Mutating a nanobody against dehydrogenase/reductase SDR family member 4

The target is dehydrogenase/reductase SDR family member 4: MSTKLNGKVAVITASTEGIGLAIAKRLASDGASVVISSRKLKKVTKAVDLLKKMGYQQVYGCRCHIGVAEDRKNLFRETMSIFGRIDIFVSNAAVNPFLGKILDCPQQVWDKIFDINVRAPFLMVKDAVPLIKKSQGGSVVFISSVAAYNPMRKIGAYSVSKTALLGLTKVLSQSLIEDNIRVNCVAPGVVETKSSRTIIAGNKTILEEIPLNRVAAPEEIAAVVSFLVSDDASYVSGETVTVAGGMISHL

The starting nanobody, numbered sequentially along its chain: EVQLQASGGGLVQAGGSLRLSCAASGSFIGIVQWAWYRQSPGKERELVAKSTSRGTSYADSVKGRFTISNDAAKNTVDLQMNSLKPEDTAVYYCNAQPIIFASGGLWLESVWGQGTQVTVSS

Nothing here is measured in an assay; all structures and effects on binding are computed predictions.

1. F28M is expected to weaken binding. Phe28, in the binder's CDR1, only grazes target Leu99 and Lys154, yet with methionine there the binder cannot be placed reliably. Such light contacts do not explain the loss, though the aromatic ring may help shape the loop. The starting design is kept.

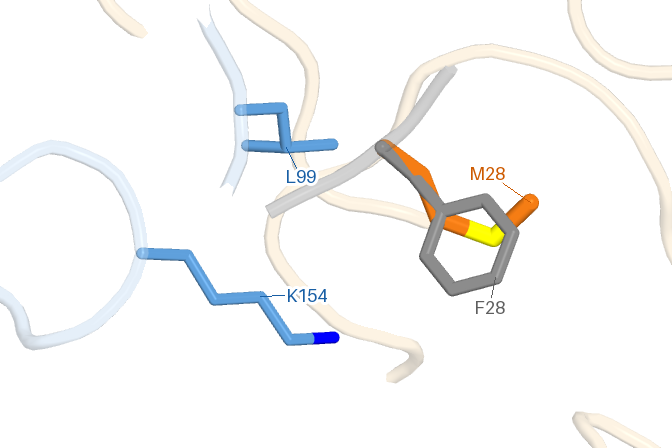
F28M beside target Leu99 and Lys154, with the old side chain in gray, the new one in orange and target residues in blue. In every panel, a dashed line is a polar contact in that particular model; the discussion ignores those that don't recur across predictions.

2. For I29P, predicted binding points sharply downward. Ile29 of CDR1 rests against target Ile155, whereas the proline candidate has no dependable binding mode. Proline restricts the backbone and removes its amide hydrogen, so it may distort the loop as well as spoil a hydrophobic contact. The binder keeps Ile29.

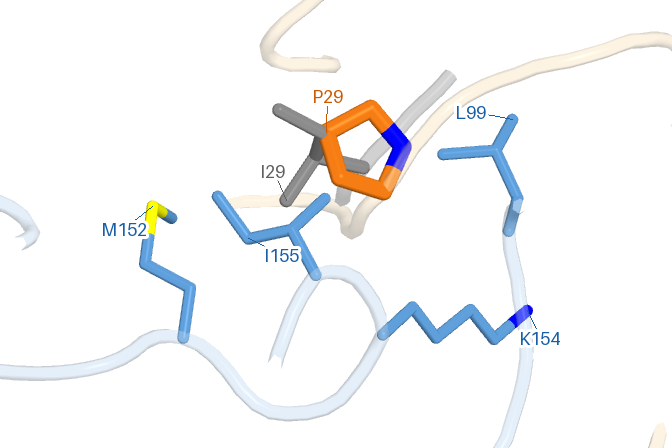
I29P with target Leu99, Met152, Lys154 and Ile155.

3. In terms of predicted binding, E109D is neither a gain nor a loss. Glu109 of CDR3 hydrogen-bonds to target Thr193 and Ser195. The shorter aspartate holds on to Thr193 but loses Ser195, while binder Tyr37 gains packing and a hydrogen bond with target Asn203. These changes may offset each other, and the candidate is not adopted.

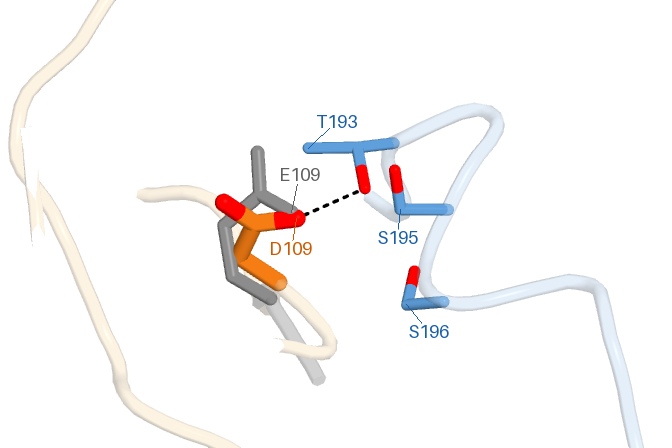
E109D near target Thr193, Ser195 and Ser196.

4. Where T52V+R54K+Q97D+E109D is made, the binder's predicted affinity climbs. In CDR2, Thr52 hardly reaches target Ile206, but the nonpolar valine packs against both Ile206 and Glu208. Binder Lys54 keeps arginine's packing against target Glu208 and adds a backbone hydrogen bond to it. In CDR3, Asp97 packs and hydrogen-bonds with target Thr205 as glutamine does, and Asp109 again keeps target Thr193 while losing Ser195. Elsewhere, binder Tyr37 and Lys50 gain hydrogen bonds to target Asn203. No single mutation can be credited from this candidate, which becomes the best design so far.

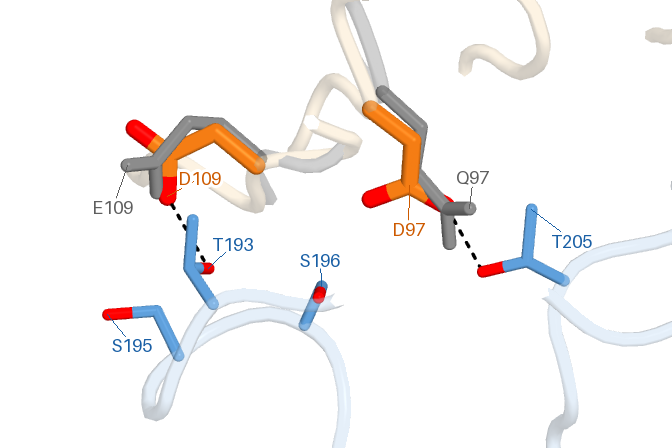
E109D and Q97D with target Thr193, Ser195, Ser196 and Thr205.

5. Under I29F, the modelled interface becomes much weaker. Binder Ile29 lies against target Ile155, and with phenylalanine in its place no convincing complex emerges. Since both proline and a large aromatic ring fare badly, the position probably depends on isoleucine's shape as well as its hydrophobicity. The mutation is dropped.

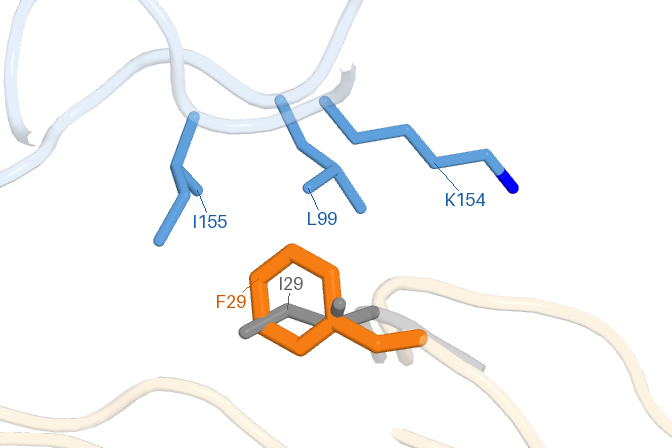
I29F beside target Leu99, Lys154 and Ile155.

6. As for L108I, the binder is predicted to end up binding far worse. Leu108 of CDR3 nestles against target Ser196, Leu207 and Val215, while its backbone hydrogen-bonds with Val191, Thr193 and Ser196. Isoleucine leaves the binder's placement uncertain. It is the same size but branches closer to the main chain, which could disturb both the packing and the backbone pairing. Leucine stays.

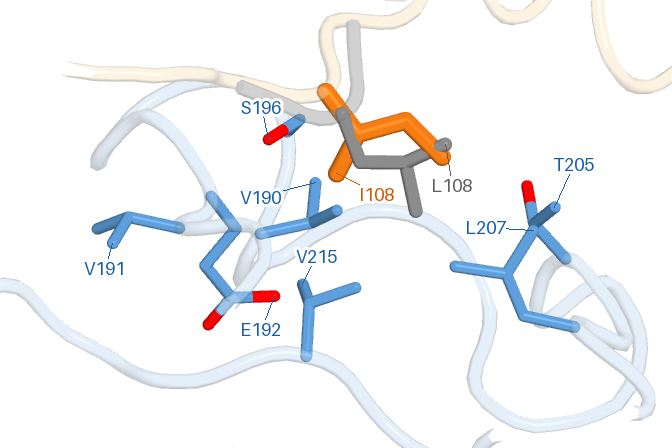
L108I among target Val191, Ser196, Leu207 and Val215.

7. V32T+S53E+G104K+L108Y is expected to weaken binding greatly. Beforehand, binder Val32 packs against target Leu207, binder Ser53 hydrogen-bonds to target Glu208, and binder Gly104 makes a backbone hydrogen bond to target Tyr158. The candidate yields no trustworthy structure from which to read new contacts. Putting a bulky tyrosine in place of the binder's well-packed Leu108 is a plausible cause, but any of the mutations could contribute. None is kept.

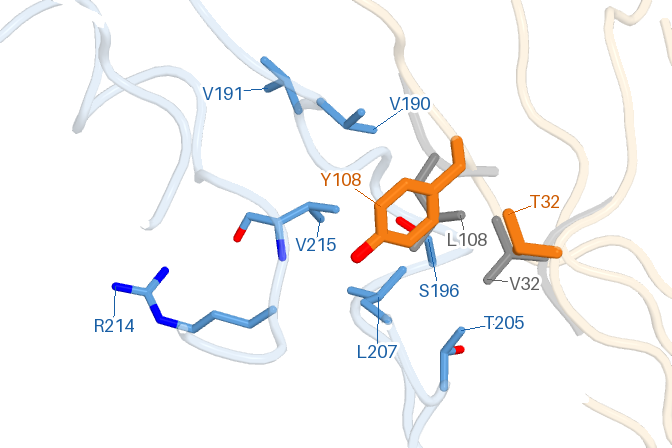
L108Y and V32T, with the candidate overlaid on the earlier design's pose, near target Val191, Ser196, Leu207 and Val215.

8. For S103F, the predicted direction of binding is upward. Ser103 of CDR3 hydrogen-bonds to target Glu17; phenylalanine gives up that bond and lies against Glu17 and Gly18. A glycine leaves the target's backbone accessible, so covering it with a flat ring may be worth more than a small polar contact that competes with water. S103F joins the best design so far.

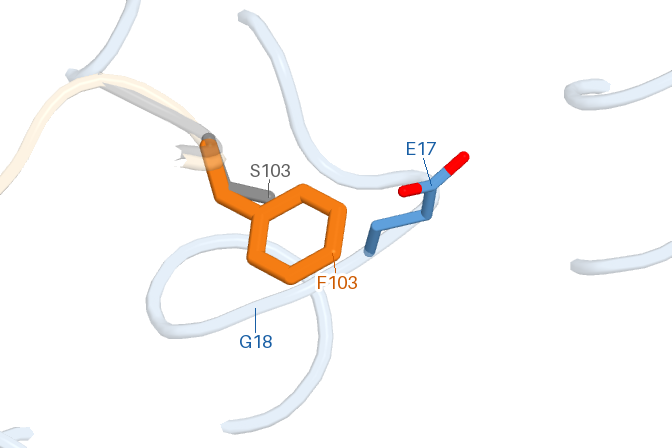
S103F beside target Glu17 and Gly18.

9. In terms of computed binding, F28Y is level with the best design so far. Where phenylalanine brushes target Leu99 and Lys154, binder Tyr28 makes a backbone hydrogen bond to Lys154, to no evident benefit. Set beside the methionine result, this suggests that the ring matters and the added hydroxyl is merely tolerated. Phenylalanine is retained.

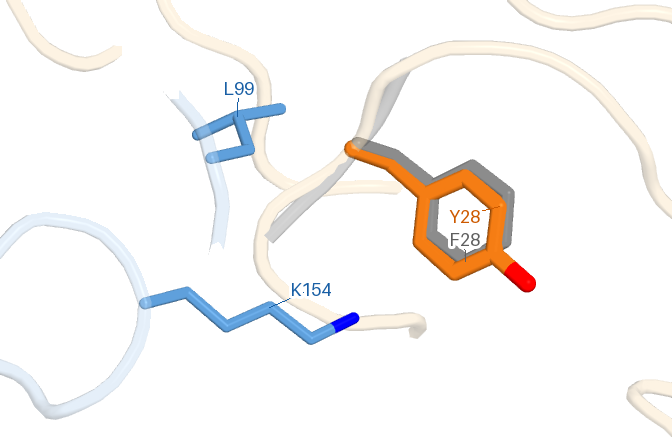
F28Y next to target Leu99 and Lys154.

10. Where V32I is made, modelled affinity slips. Val32 of CDR1 touches target Leu207, and the larger isoleucine reaches Thr205 too. Elsewhere, binder Ile99 gains packing against target Val190, while binder Ser110 loses its contact with target Ser195. The extra bulk may nudge CDR3 out of place, a reminder that an added contact need not improve the fit. Valine stays.

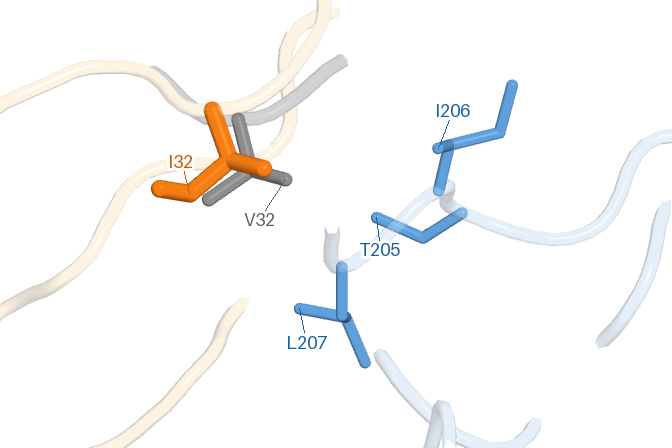
V32I with target Thr205, Ile206 and Leu207.

11. Under F103G, the interface is predicted to become far weaker. Glycine removes the ring that covers target Glu17 and Gly18, and the binder no longer settles into a clear position. Lost packing and a floppier CDR3 are both likely contributors, consistent with serine falling between glycine and phenylalanine here. The binder keeps Phe103.

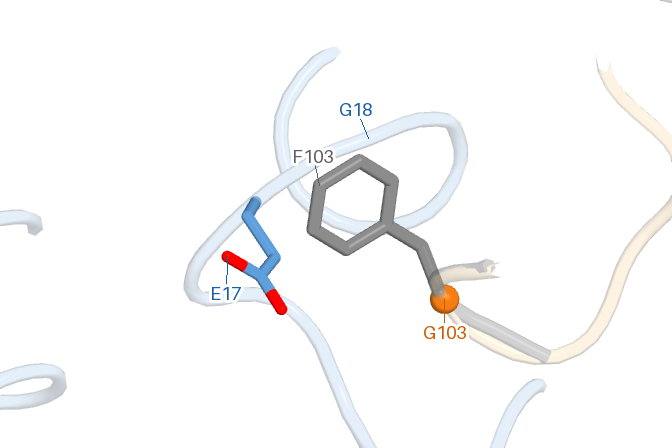
F103G beside target Glu17 and Gly18.

12. As for F28L+S53R+L108F+D109N, the binder ends up binding much worse in the prediction. The mutations remove the aromatic ring near target Leu99, replace the serine bonded to target Glu208, enlarge the side chain against target Leu207 and Val215, and neutralize the aspartate bonded to target Thr193. The resulting complex is too uncertain to interpret. The effects cannot be separated, although every candidate that replaces binder Leu108 fares badly. The whole set is discarded.

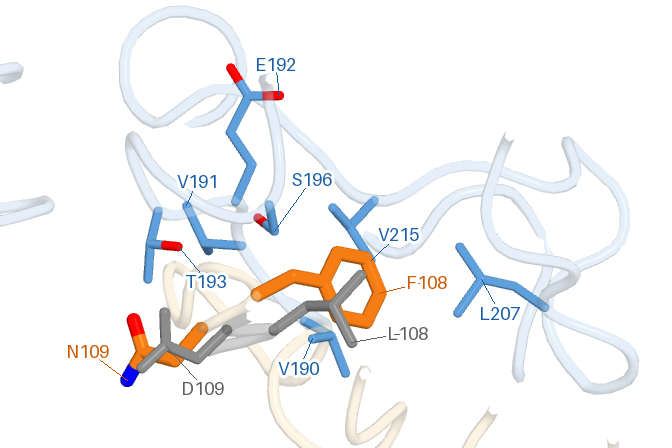
L108F and D109N, with the candidate overlaid on the earlier design's pose, near target Val191, Thr193, Ser196, Leu207 and Val215.

13. G104L is expected to weaken binding severely. Gly104 of CDR3 forms a backbone hydrogen bond with target Tyr158, and the leucine candidate finds no reliable fit. There may be no room for a large side chain, or the loop may need backbone angles that only glycine adopts easily. Glycine is kept.

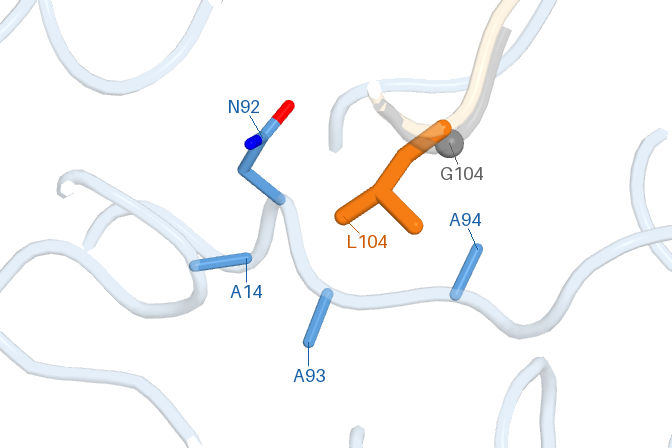
G104L near target Ala14, Asn92, Ala93 and Ala94.

14. For W107Y, computed binding moves upward. Trp107 of CDR3 spreads over target Gly18, Val191, Glu192, Thr193 and Pro218. Tyrosine gives up Glu192 and Pro218 but keeps the rest, and it both packs against target Ile19 and hydrogen-bonds to its backbone. Binder Asp109 also stops packing against target Thr193. A smaller ring with a well-placed hydroxyl seems to outweigh these losses, and W107Y is carried forward.

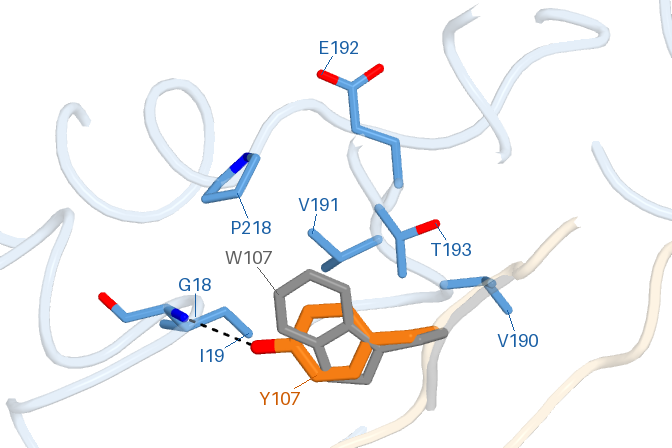
W107Y among target Gly18, Ile19, Val191, Glu192, Thr193 and Pro218.

15. In terms of predicted binding, D97Q is a step backward from the best design so far. This reversion tests one part of candidate 4 alone. Both side chains pack and hydrogen-bond with target Thr205, but glutamine costs contacts elsewhere: binder Gln33 loses its hydrogen bond to the backbone of target Ile206, and binder Tyr37 and Leu108 lose packing against target Ala201 and Leu207, respectively. The shorter aspartate may let these residues sit closer, and it stays.

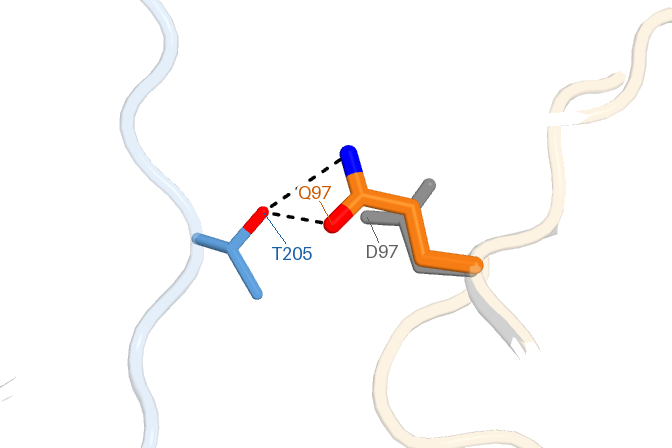
D97Q beside target Thr205.

16. Where V52F is made, predicted affinity is essentially preserved. Val52 of CDR2 contacts target Ile206 and Glu208. Phenylalanine keeps only Ile206, while binder Val32 picks up packing against target Thr205. The site appears to accept a larger hydrophobic group without rewarding it, so valine remains.

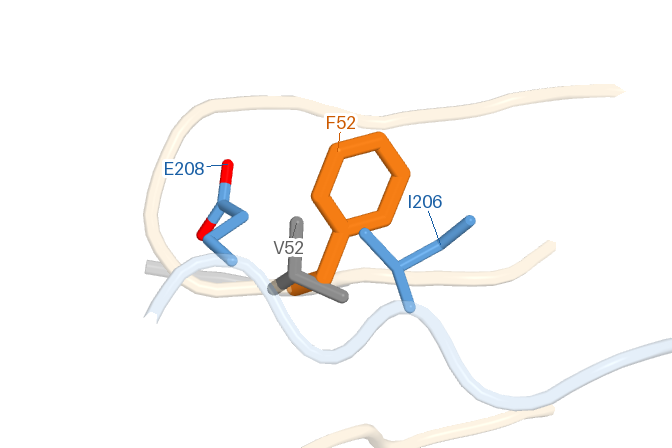
V52F with target Ile206 and Glu208.

The best design overall is candidate 14, which carries T52V+R54K+Q97D+S103F+W107Y+E109D. It is predicted to bind far better than the starting nanobody, and its interface is modelled with moderate confidence.

Its sequence: EVQLQASGGGLVQAGGSLRLSCAASGSFIGIVQWAWYRQSPGKERELVAKSVSKGTSYADSVKGRFTISNDAAKNTVDLQMNSLKPEDTAVYYCNADPIIFAFGGLYLDSVWGQGTQVTVSS

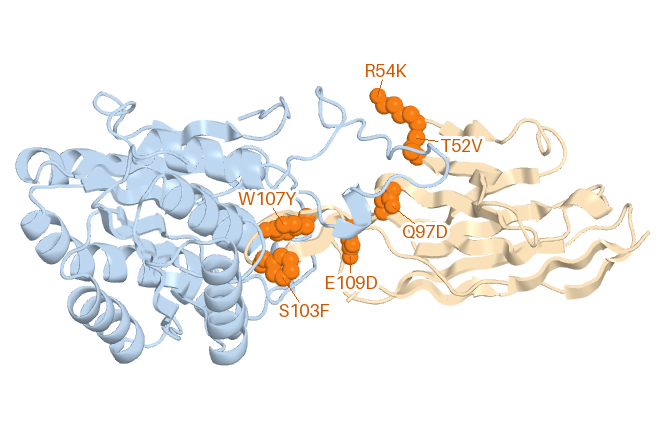
The whole final complex, with the target in pale blue, the binder in pale orange and the side chains that differ from the start as orange spheres.

Against this target, the predictions favor a binder whose CDR3 carries much of the interface, pairing the backbone of Leu106 and Leu108 with the target's stretch from Val191 to Thr193. Within CDR3, they favor leucine at 108, glycine at 104, phenylalanine at 103 to cover target Glu17 and Gly18, and tyrosine at 107 to reach the backbone of target Ile19. A short aspartate is preferred at binder position 97, facing target Thr205, while either acidic residue serves at 109.

In CDR1, the predictions favor an aromatic ring at 28, isoleucine at 29 against target Ile155, and the compact valine at 32 against target Leu207. Position 52 of CDR2 is more forgiving, accepting valine or phenylalanine beside target Ile206. The changes to avoid in the binder are added bulk at 29, 32 or 104, proline at 29, loss of the ring at 28 or 103, and even a shift in branching at 108.